# Side-chain swaps in a nanobody against a Bacillales adhesin

Target, an adhesin from Bacillales (possibly a single domain): MTITDEAREFIEKMMKEAGVSTLRIGYAGAGCCGPSYQLSLEKPQENDAVSLVNEVEVAVDPQVADQVSGLTLGYIQDEQGAGLTMSGGSSCC

Starting nanobody, numbered sequentially along the chain: QLQLVESGGGLVQAGGSMRLSCAASRNIRRYEMGWHRQAPGKQRELVAKIWDGITYYADSVKGRFTISRDNTKNTVYLQMNSLKVEDTAVYYCAASRYGRPEVYWGQGTQVTVSS

Predicted complex (target, then binder):
């Protein structure tokens, strides 16, 4: 999993607003190409794999570890505004 | 500019479920969307937030409430399950964008949970 410097800045501001210091990637049921995942700002759960990714604490549910291993969180600014992007991984669609 | 209209509030018995909707007047892509609530005698508090696929829930509602968005309908939802009397409040939909100071608020919808 990769987080760009720009994406880290976005995530850190979200964490300050929410009062939470962990990005969790959880299992969200079956998706169109296999297990779906959901990103949330919450404390790690007991069985999560916890690591630092570009100074961001990330907790990954083992059920989706393969799906997120190649995931890149990036940043885009366009006419609608600034936002996070997600690319890579074993996502479908 | 951006108008938000909440719906779905009302009276519900404890243990019940309710779904709030927030319809936006324009495309909400790139907007941080959230639900806040203000109970009598308390300050407005953040309940749930969603931003480009990342979610947050306050500890008091975690596991019971679910925020979701449908960008094609410009709508944000709050599914509330296992409601408690303590969930009684006016619920507000809010929208903002990163790096911009404006926060857009709906008019609010009352949720009353009776025992």
């Amino acid at each position: 999993m990769t987080i760009t410097d720009e994406a880290r800045e976005f995530i850190e501001k979200m964490m300050k607003e929410a009062g939470v210091s962990t990005l969790r990637i959880g299992y969200a049921g079956a998706g169109c190409c296999g297990p779906s995942y959901q990103l949330s700002l919450e404390k790690p759960q007991e069985n999560d794999a916890v690591s630092l990714v570009n100074e961001v604490e990330v907790a990954v549910d083992p059920q989706v570890a393969d799906q997120v291993s190649g995931l890149t969180l990036g940043y885009i600014q366009d006419e609608q505004g600034a936002g996070l992007t997600m690319s890579g991984g074993s996502s479908c669609c | 500019q951006l108008q938000l209209v909440e719906s779905g509030g009302g009276l519900v018995q404890a243990g019940g479920s309710m779904r709030l909707s927030c319809a936006a007047s324009r495309n909400i892509r790139r907007y941080e969307m959230g639900w806040h609530r203000q109970a009598p005698g308390k300050q407005r508090e953040l309940v749930a937030k969603i931003w480009d696929g990342i979610t947050y829930y306050a500890d008091s509602v975690k596991g019971r409430f679910t925020i979701s968005r449908d960008n094609t309908k410009n709508t944000v939802y709050l599914q509330m399950n296992s409601l408690k009397v303590e969930d009684t409040a006016v619920y507000y939909c809010a929208a903002s964008r990163y790096g911009r100071p404006e926060v857009y608020w709906g008019q609010g919808t009352q949720v009353t949970v009776s025992s």

Every structure and binding outcome described here comes from computation rather than experiment.

## CDR2 and the flanking loops

The R29M/Y56L/Y98A mutant shows a predicted decline in affinity from the template, meaning the best design so far, here the starting nanobody. Binder Y56 rests against target A18, V20 and L41, whereas leucine reaches only A18. Alanine at 98 gives up packing against target F10, K13 and A82, and the salt bridge from binder K62 to target E42 also disappears. Position 29 is peripheral either way, so the two lost rings are the likelier cause.

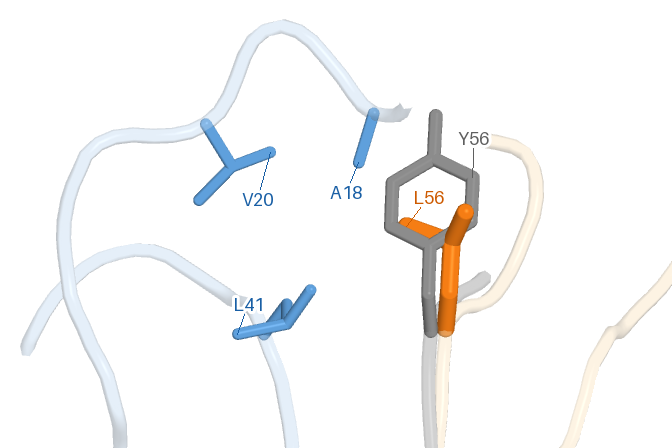
Y56L beside target A18, V20 and L41, with the old side chain gray, the new one orange and target residues blue. These views use one predicted model apiece and draw its polar contacts as dashes; the description keeps to bonds found in a majority of the models.

The R30Q/Y56H mutant is predicted to engage the target far less strongly than the template. Binder R30 forms a salt bridge with target D78 and lies against target Q80 and G81. Glutamine lacks that charge, and histidine offers a smaller, more polar ring at 56. The mutant cannot be placed reliably, so these explanations rest on the template's contacts alone.

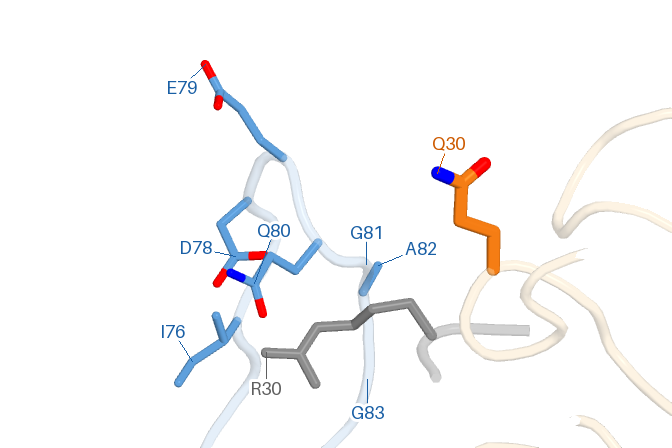
R30Q beside the target segment from D78 to G83.

The computed affinity of R29F/I54L/Y56N trails far behind that of the template, and no dependable binding pose emerges. Binder I54 sits in a largely hydrophobic pocket formed by target M14, L23, L39, S40, L41 and L84. Leucine branches differently and may fit poorly there, while asparagine removes the ring at 56.

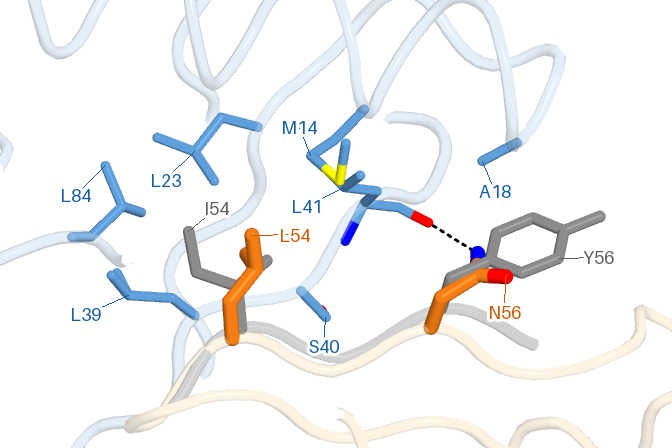
I54L and Y56N with target M14, A18, L23, L39, L41 and L84.

With R30F and I54L applied, binding is expected to be sharply reduced, and the pose is again uncertain. Binder Y56 is intact this time, which points to the missing charge opposite target D78, the altered shape at 54, or both.

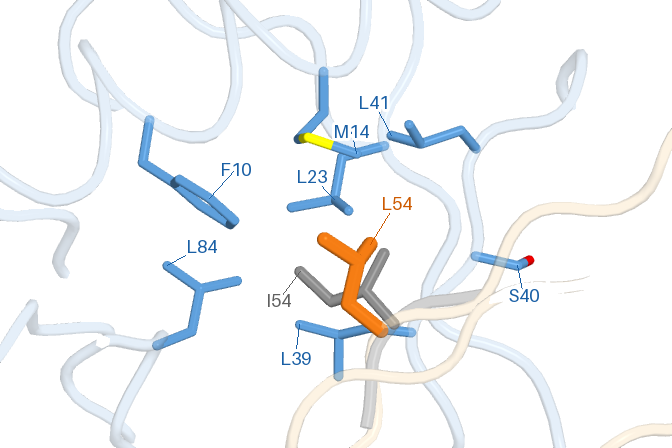
I54L among target F10, M14, L23, L39, L41 and L84.

By the model's reckoning, W51V/G53T/I54L is a much weaker binder than the template. In the template, binder W51 leans on target M14, and binder G53 grazes target L39 and M86. The swaps reshape closely spaced CDR2 positions, and without a trustworthy pose their effects cannot be separated.

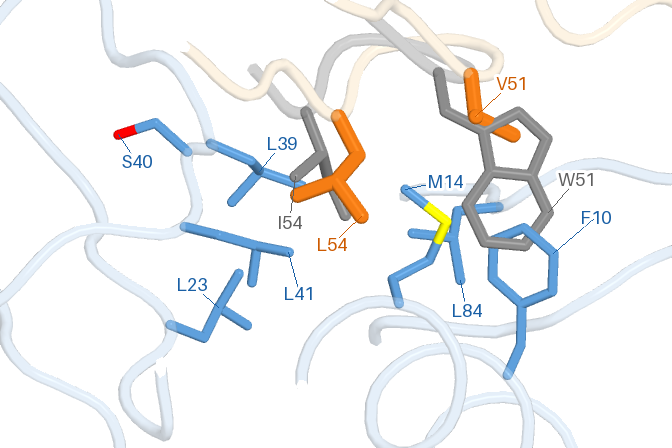
I54L and W51V with target F10, M14, L23, L39, L41 and L84.

## The CDR2 strand and CDR3

For T55I/G99K, predicted affinity improves on the template. The backbone of binder residue 55 hydrogen-bonds to the backbones of target L39 and L41, as paired strands do. Isoleucine keeps this pairing and trades threonine's additional hydrogen bond to target L39 for packing against target Q38. Neither residue at 99 makes a lasting target contact, so T55I is the more plausible contributor, although it is not tested alone. Both swaps enter the template.

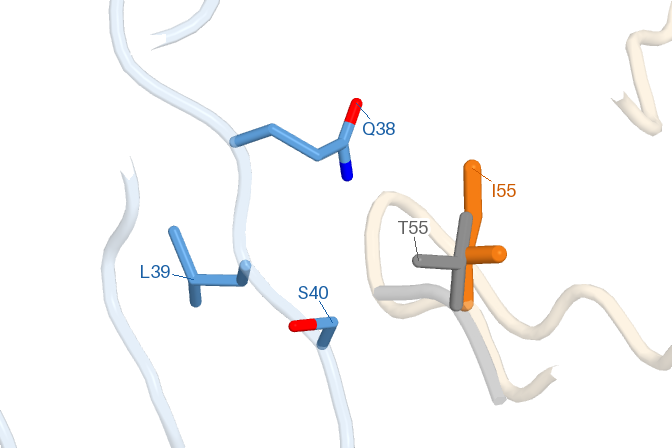
T55I alongside target Q38, L39 and S40.

The E32Q/Y98I mutant is modelled to engage the target about as strongly as the template. Glutamine removes a negative charge close to target E17, and binder K99 gains a hydrogen bond to target Q77. Isoleucine at 98 retains target F10 and A82 but loses K13 and Y75. Gains and losses may cancel, and the template stays unchanged.

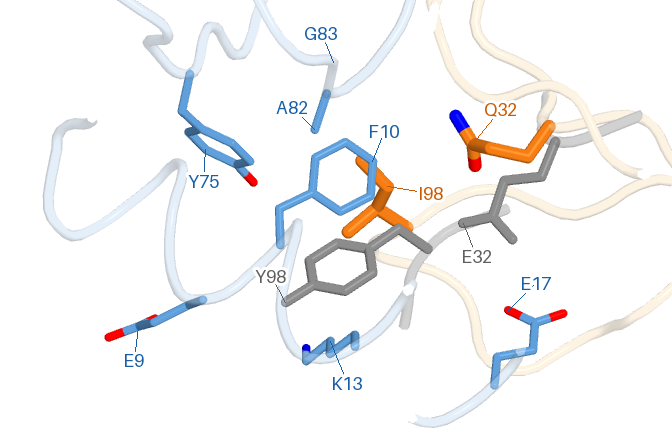
Y98I and E32Q near target F10, K13, E17, Y75 and A82.

## CDR1 and the target's D78–G81 loop

The predicted affinity of R30K/D52E falls far below that of the template. Binder R30 bridges to target D78 and lies along target Q80, G81 and A82. Lysine keeps only the Q80 contact, suggesting that positive charge cannot substitute for arginine's reach and flat guanidinium group. Position 52 only skims the target before and after, but its longer side chain may share responsibility.

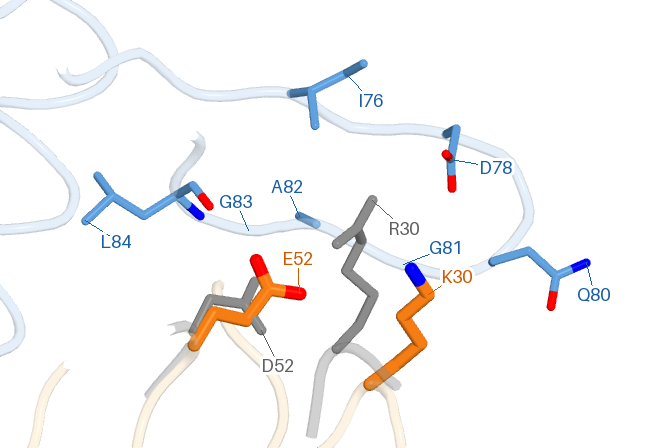
R30K and D52E with target D78, Q80, G81, A82, G83 and L84.

With N27H and R30N in place, modelled binding is reduced. Asparagine at 30 loses the bridge to target D78 and merely brushes target G81 and A82, while binder Y98 also loses its packing on A82. Position 27 gives up only a faint contact with target Q80, making the shortened residue 30 the likelier cause.

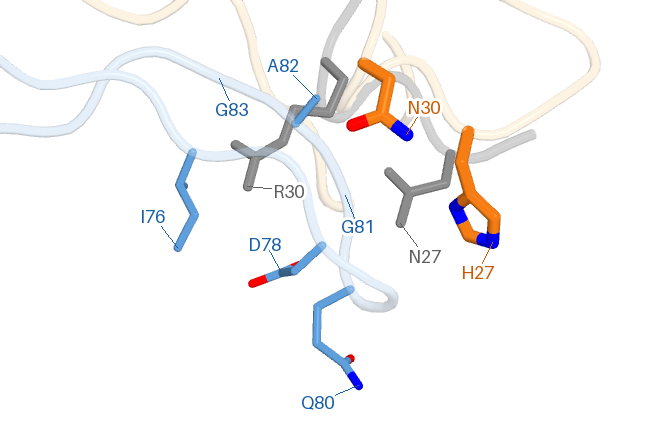
R30N and N27H near target D78, Q80, G81 and A82.

The model rates R30Y/K49H a far weaker binder than the template. Tyrosine still covers target Q80 and G81 but forms no salt bridge with D78, and histidine abandons the bridge from binder K49 to target E17. Binder Y98 loses target A82 as well. New packing of binder E32 on target F10 apparently cannot offset the missing charge pairs.

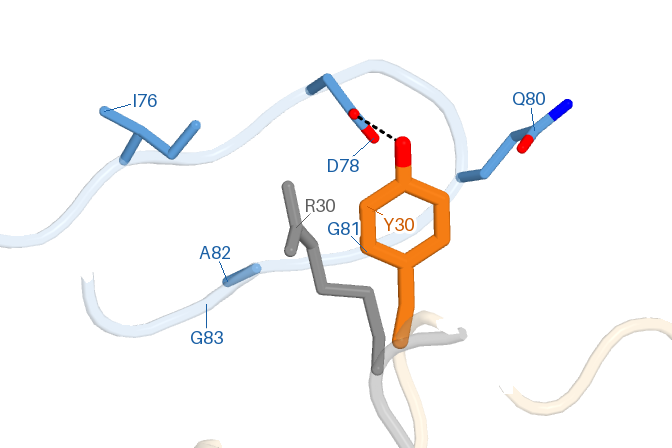
R30Y beside target D78, Q80, G81 and A82.

## Around the target helix and adjacent strands

For Y56F/R97Q/Y98V, the prediction is a decline in affinity from the template. Phenylalanine at 56 keeps target A18 and V20 and adds L41, while binder Q97 hydrogen-bonds to the backbone of target Q80. Valine at 98, however, packs only against target F10, although its backbone bonds to target K13, and binder R30 loses target A82. Reduced coverage around position 98 may outweigh the added contacts.

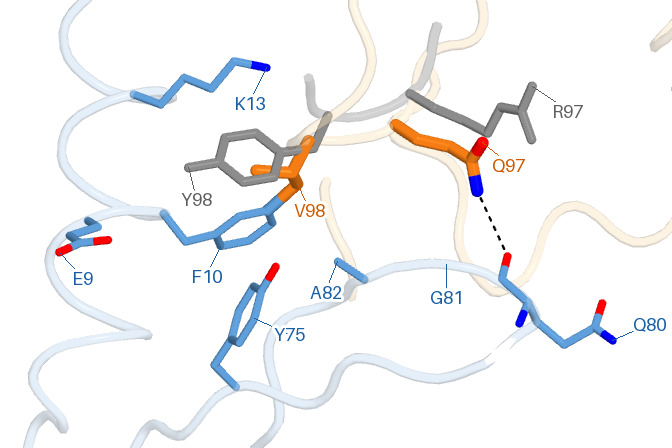
Y98V and R97Q with target F10, K13, Y75, Q80 and A82.

The R30F/W51V mutant is expected to engage the target less strongly than the template. Phenylalanine preserves the packing along target Q80, G81 and A82, but not the bridge to D78. Valine at 51 holds target M14 and exchanges L41 for F10. Binder D52 settles against target G83 and L84, while binder Y98 leaves target A82. The rearranged packing seems unable to replace the lost charge and large ring.

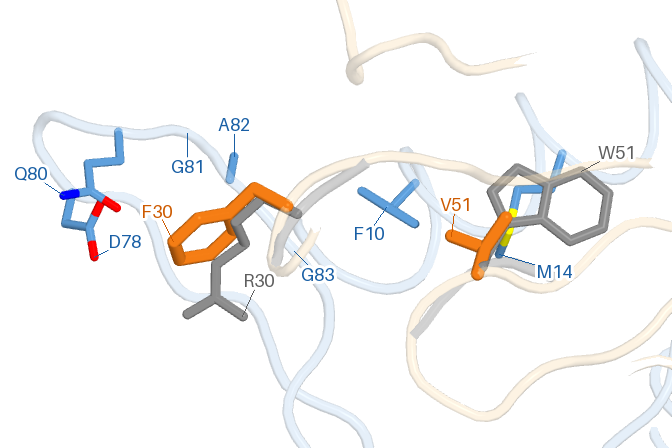
R30F and W51V with target F10, M14, D78, Q80, G81 and A82.

The computed affinity conferred by R29P/G53T exceeds that of the template. Threonine keeps the backbone hydrogen bond from position 53 to target Q38 and adds packing against target M86. Binder R29, which in this template bridges to target D78 and hydrogen-bonds to target Q80, gives way to a proline resting on Q80. The added packing, and perhaps stiffer loops, may more than repay those polar contacts. Both swaps are carried forward, so G53T is acceptable here despite its earlier result alongside W51V and I54L.

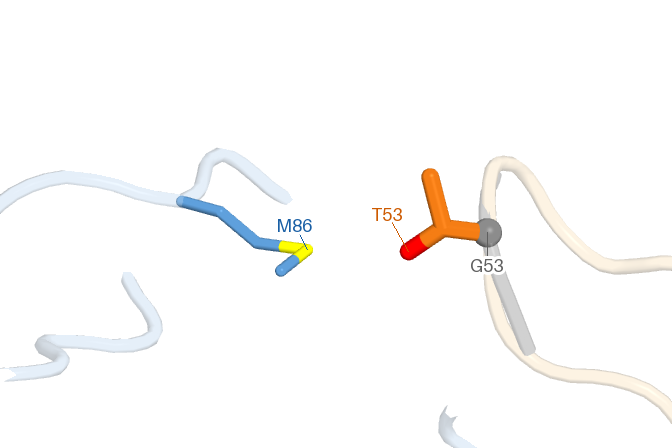
G53T next to target M86.

With E32K and D52I applied, predicted binding is greatly reduced. Lysine turns the like-charge approach to target E17 into a salt bridge, and residue 52 remains in glancing contact. Elsewhere, binder R30 loses target A82 and binder K62 loses its bridge to target E42. The contacts at the swapped positions do not explain so large a drop.

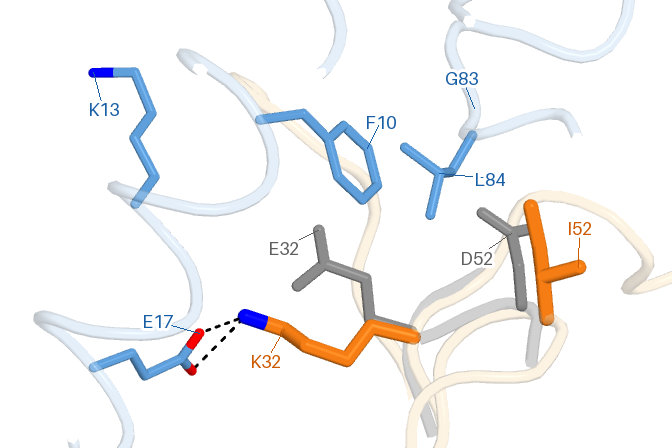
E32K and D52I near target F10, K13, E17, G83 and L84.

According to the model, Y56V/Y98F binds far more weakly than the template. Phenylalanine at 98 retains target F10, K13, Y75 and A82, whereas valine at 56 keeps target A18 and L41 but loses V20. This suggests that position 56 needs a ring to span its nonpolar patch, though a role for the hydroxyl of binder Y98 is not excluded.

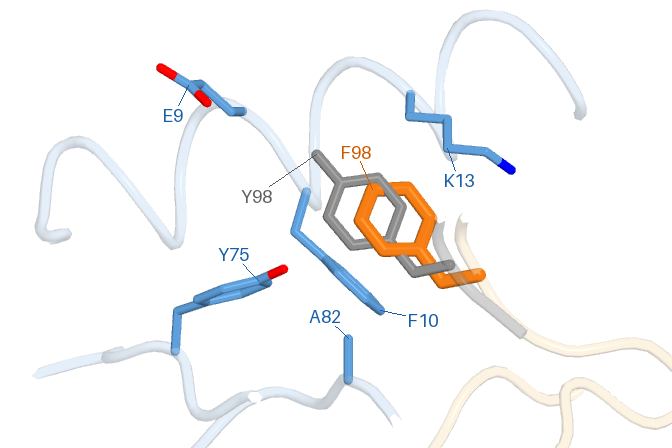
Y98F among target E9, F10, K13, Y75 and A82.

## The arginines facing target Q80

For R30N/R97K, computed affinity declines steeply from the template. Asparagine hydrogen-bonds to the backbone of target A82 but forfeits the bridge to target D78 and the packing along that loop. Lysine at 97 loses a marginal contact with target Q80. Binder E32 gains a bridge to target K13 and binder D52 packs against target L84, apparently without making up the loss.

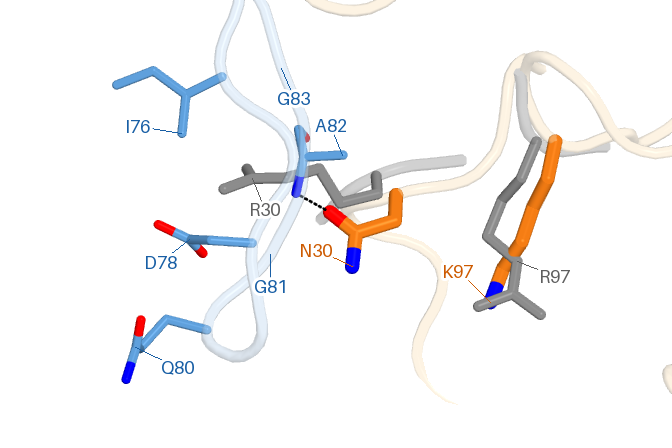
R30N and R97K beside target D78, Q80, G81 and A82.

## CDR2 along target Q38–L41

The M33I/Y56F/Y57H mutant is predicted to engage the target more strongly than the template. Phenylalanine covers target A18, V20 and L41 as tyrosine does, so this nonpolar patch seems to need no hydroxyl. Positions 33 and 57 make no sustained target contact before or after, but binder I55 gains packing on target S40. The benefit may be indirect and cannot be assigned to one swap. All three join the template.

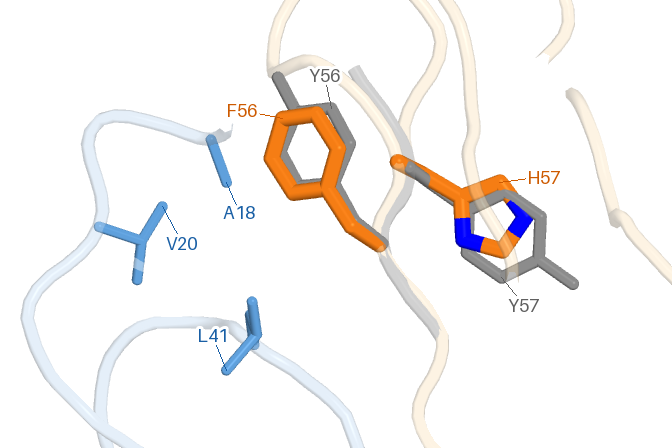
Y56F and Y57H with target A18, V20 and L41.

The expected affinity of I54F/F56T lags far behind that of the template, and the mutant finds no reliable placement. A phenyl ring at 54 may be too bulky for the pocket lined by target M14, L23, L39, L41 and L84. Threonine at 56 is probably too small and polar to cover the neighbouring patch.

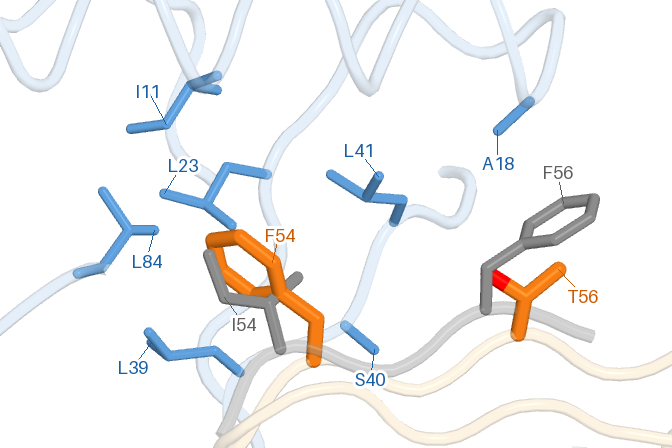
I54F and F56T with target I11, A18, L23, L39, L41 and L84.

With I54D and I55H applied, modelled binding is severely reduced, leaving the pose unresolved. Aspartate would bury a charge in the hydrophobic pocket, which is usually costly. Histidine may also disturb the packing of binder I55 on target Q38 and S40, or the adjoining backbone pairing.

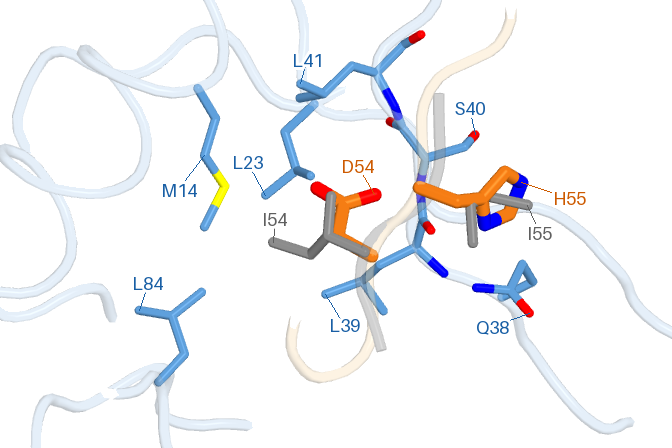
I54D and I55H laid onto the template's pose, with target M14, L23, Q38, L39, S40, L41 and L84.

## The whole interface

The best design is the template obtained with M33I/Y56F/Y57H, which also carries R29P, G53T, T55I and G99K. It is predicted to bind far better than the starting nanobody, and its interface is modelled with confidence.

Final nanobody: QLQLVESGGGLVQAGGSMRLSCAASRNIPRYEIGWHRQAPGKQRELVAKIWDTIIFHADSVKGRFTISRDNTKNTVYLQMNSLKVEDTAVYYCAASRYKRPEVYWGQGTQVTVSS

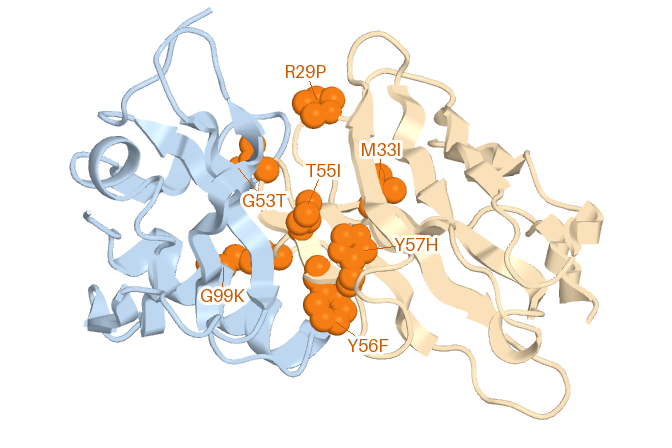
The whole final complex, with the target pale blue, the binder pale orange and side chains that differ from the start as orange spheres.

The predictions favor a hydrophobic CDR2 whose backbone pairs with target L39 and L41. On the binder, this means isoleucine at 54 for the pocket, isoleucine at 55 against target Q38 and S40, and phenylalanine or tyrosine at 56 over target A18, V20 and L41. Binder W51 and T53 extend this surface to target M14 and M86.

Around that core, the predictions favor binder R30, K49 and K62 opposite target D78, E17 and E42, respectively, and accommodate proline at 29 against target Q80. Position 98 suits a large side chain across target F10 and A82. Tyrosine serves, as does isoleucine when paired with E32Q.

The predictions argue against replacing binder R30, even with lysine, or I54, even with leucine, and against small or polar residues at 56. An added salt bridge does not guarantee a predicted gain, as E32K/D52I shows. Because every mutant combines swaps, these preferences are inferred from the series as a whole.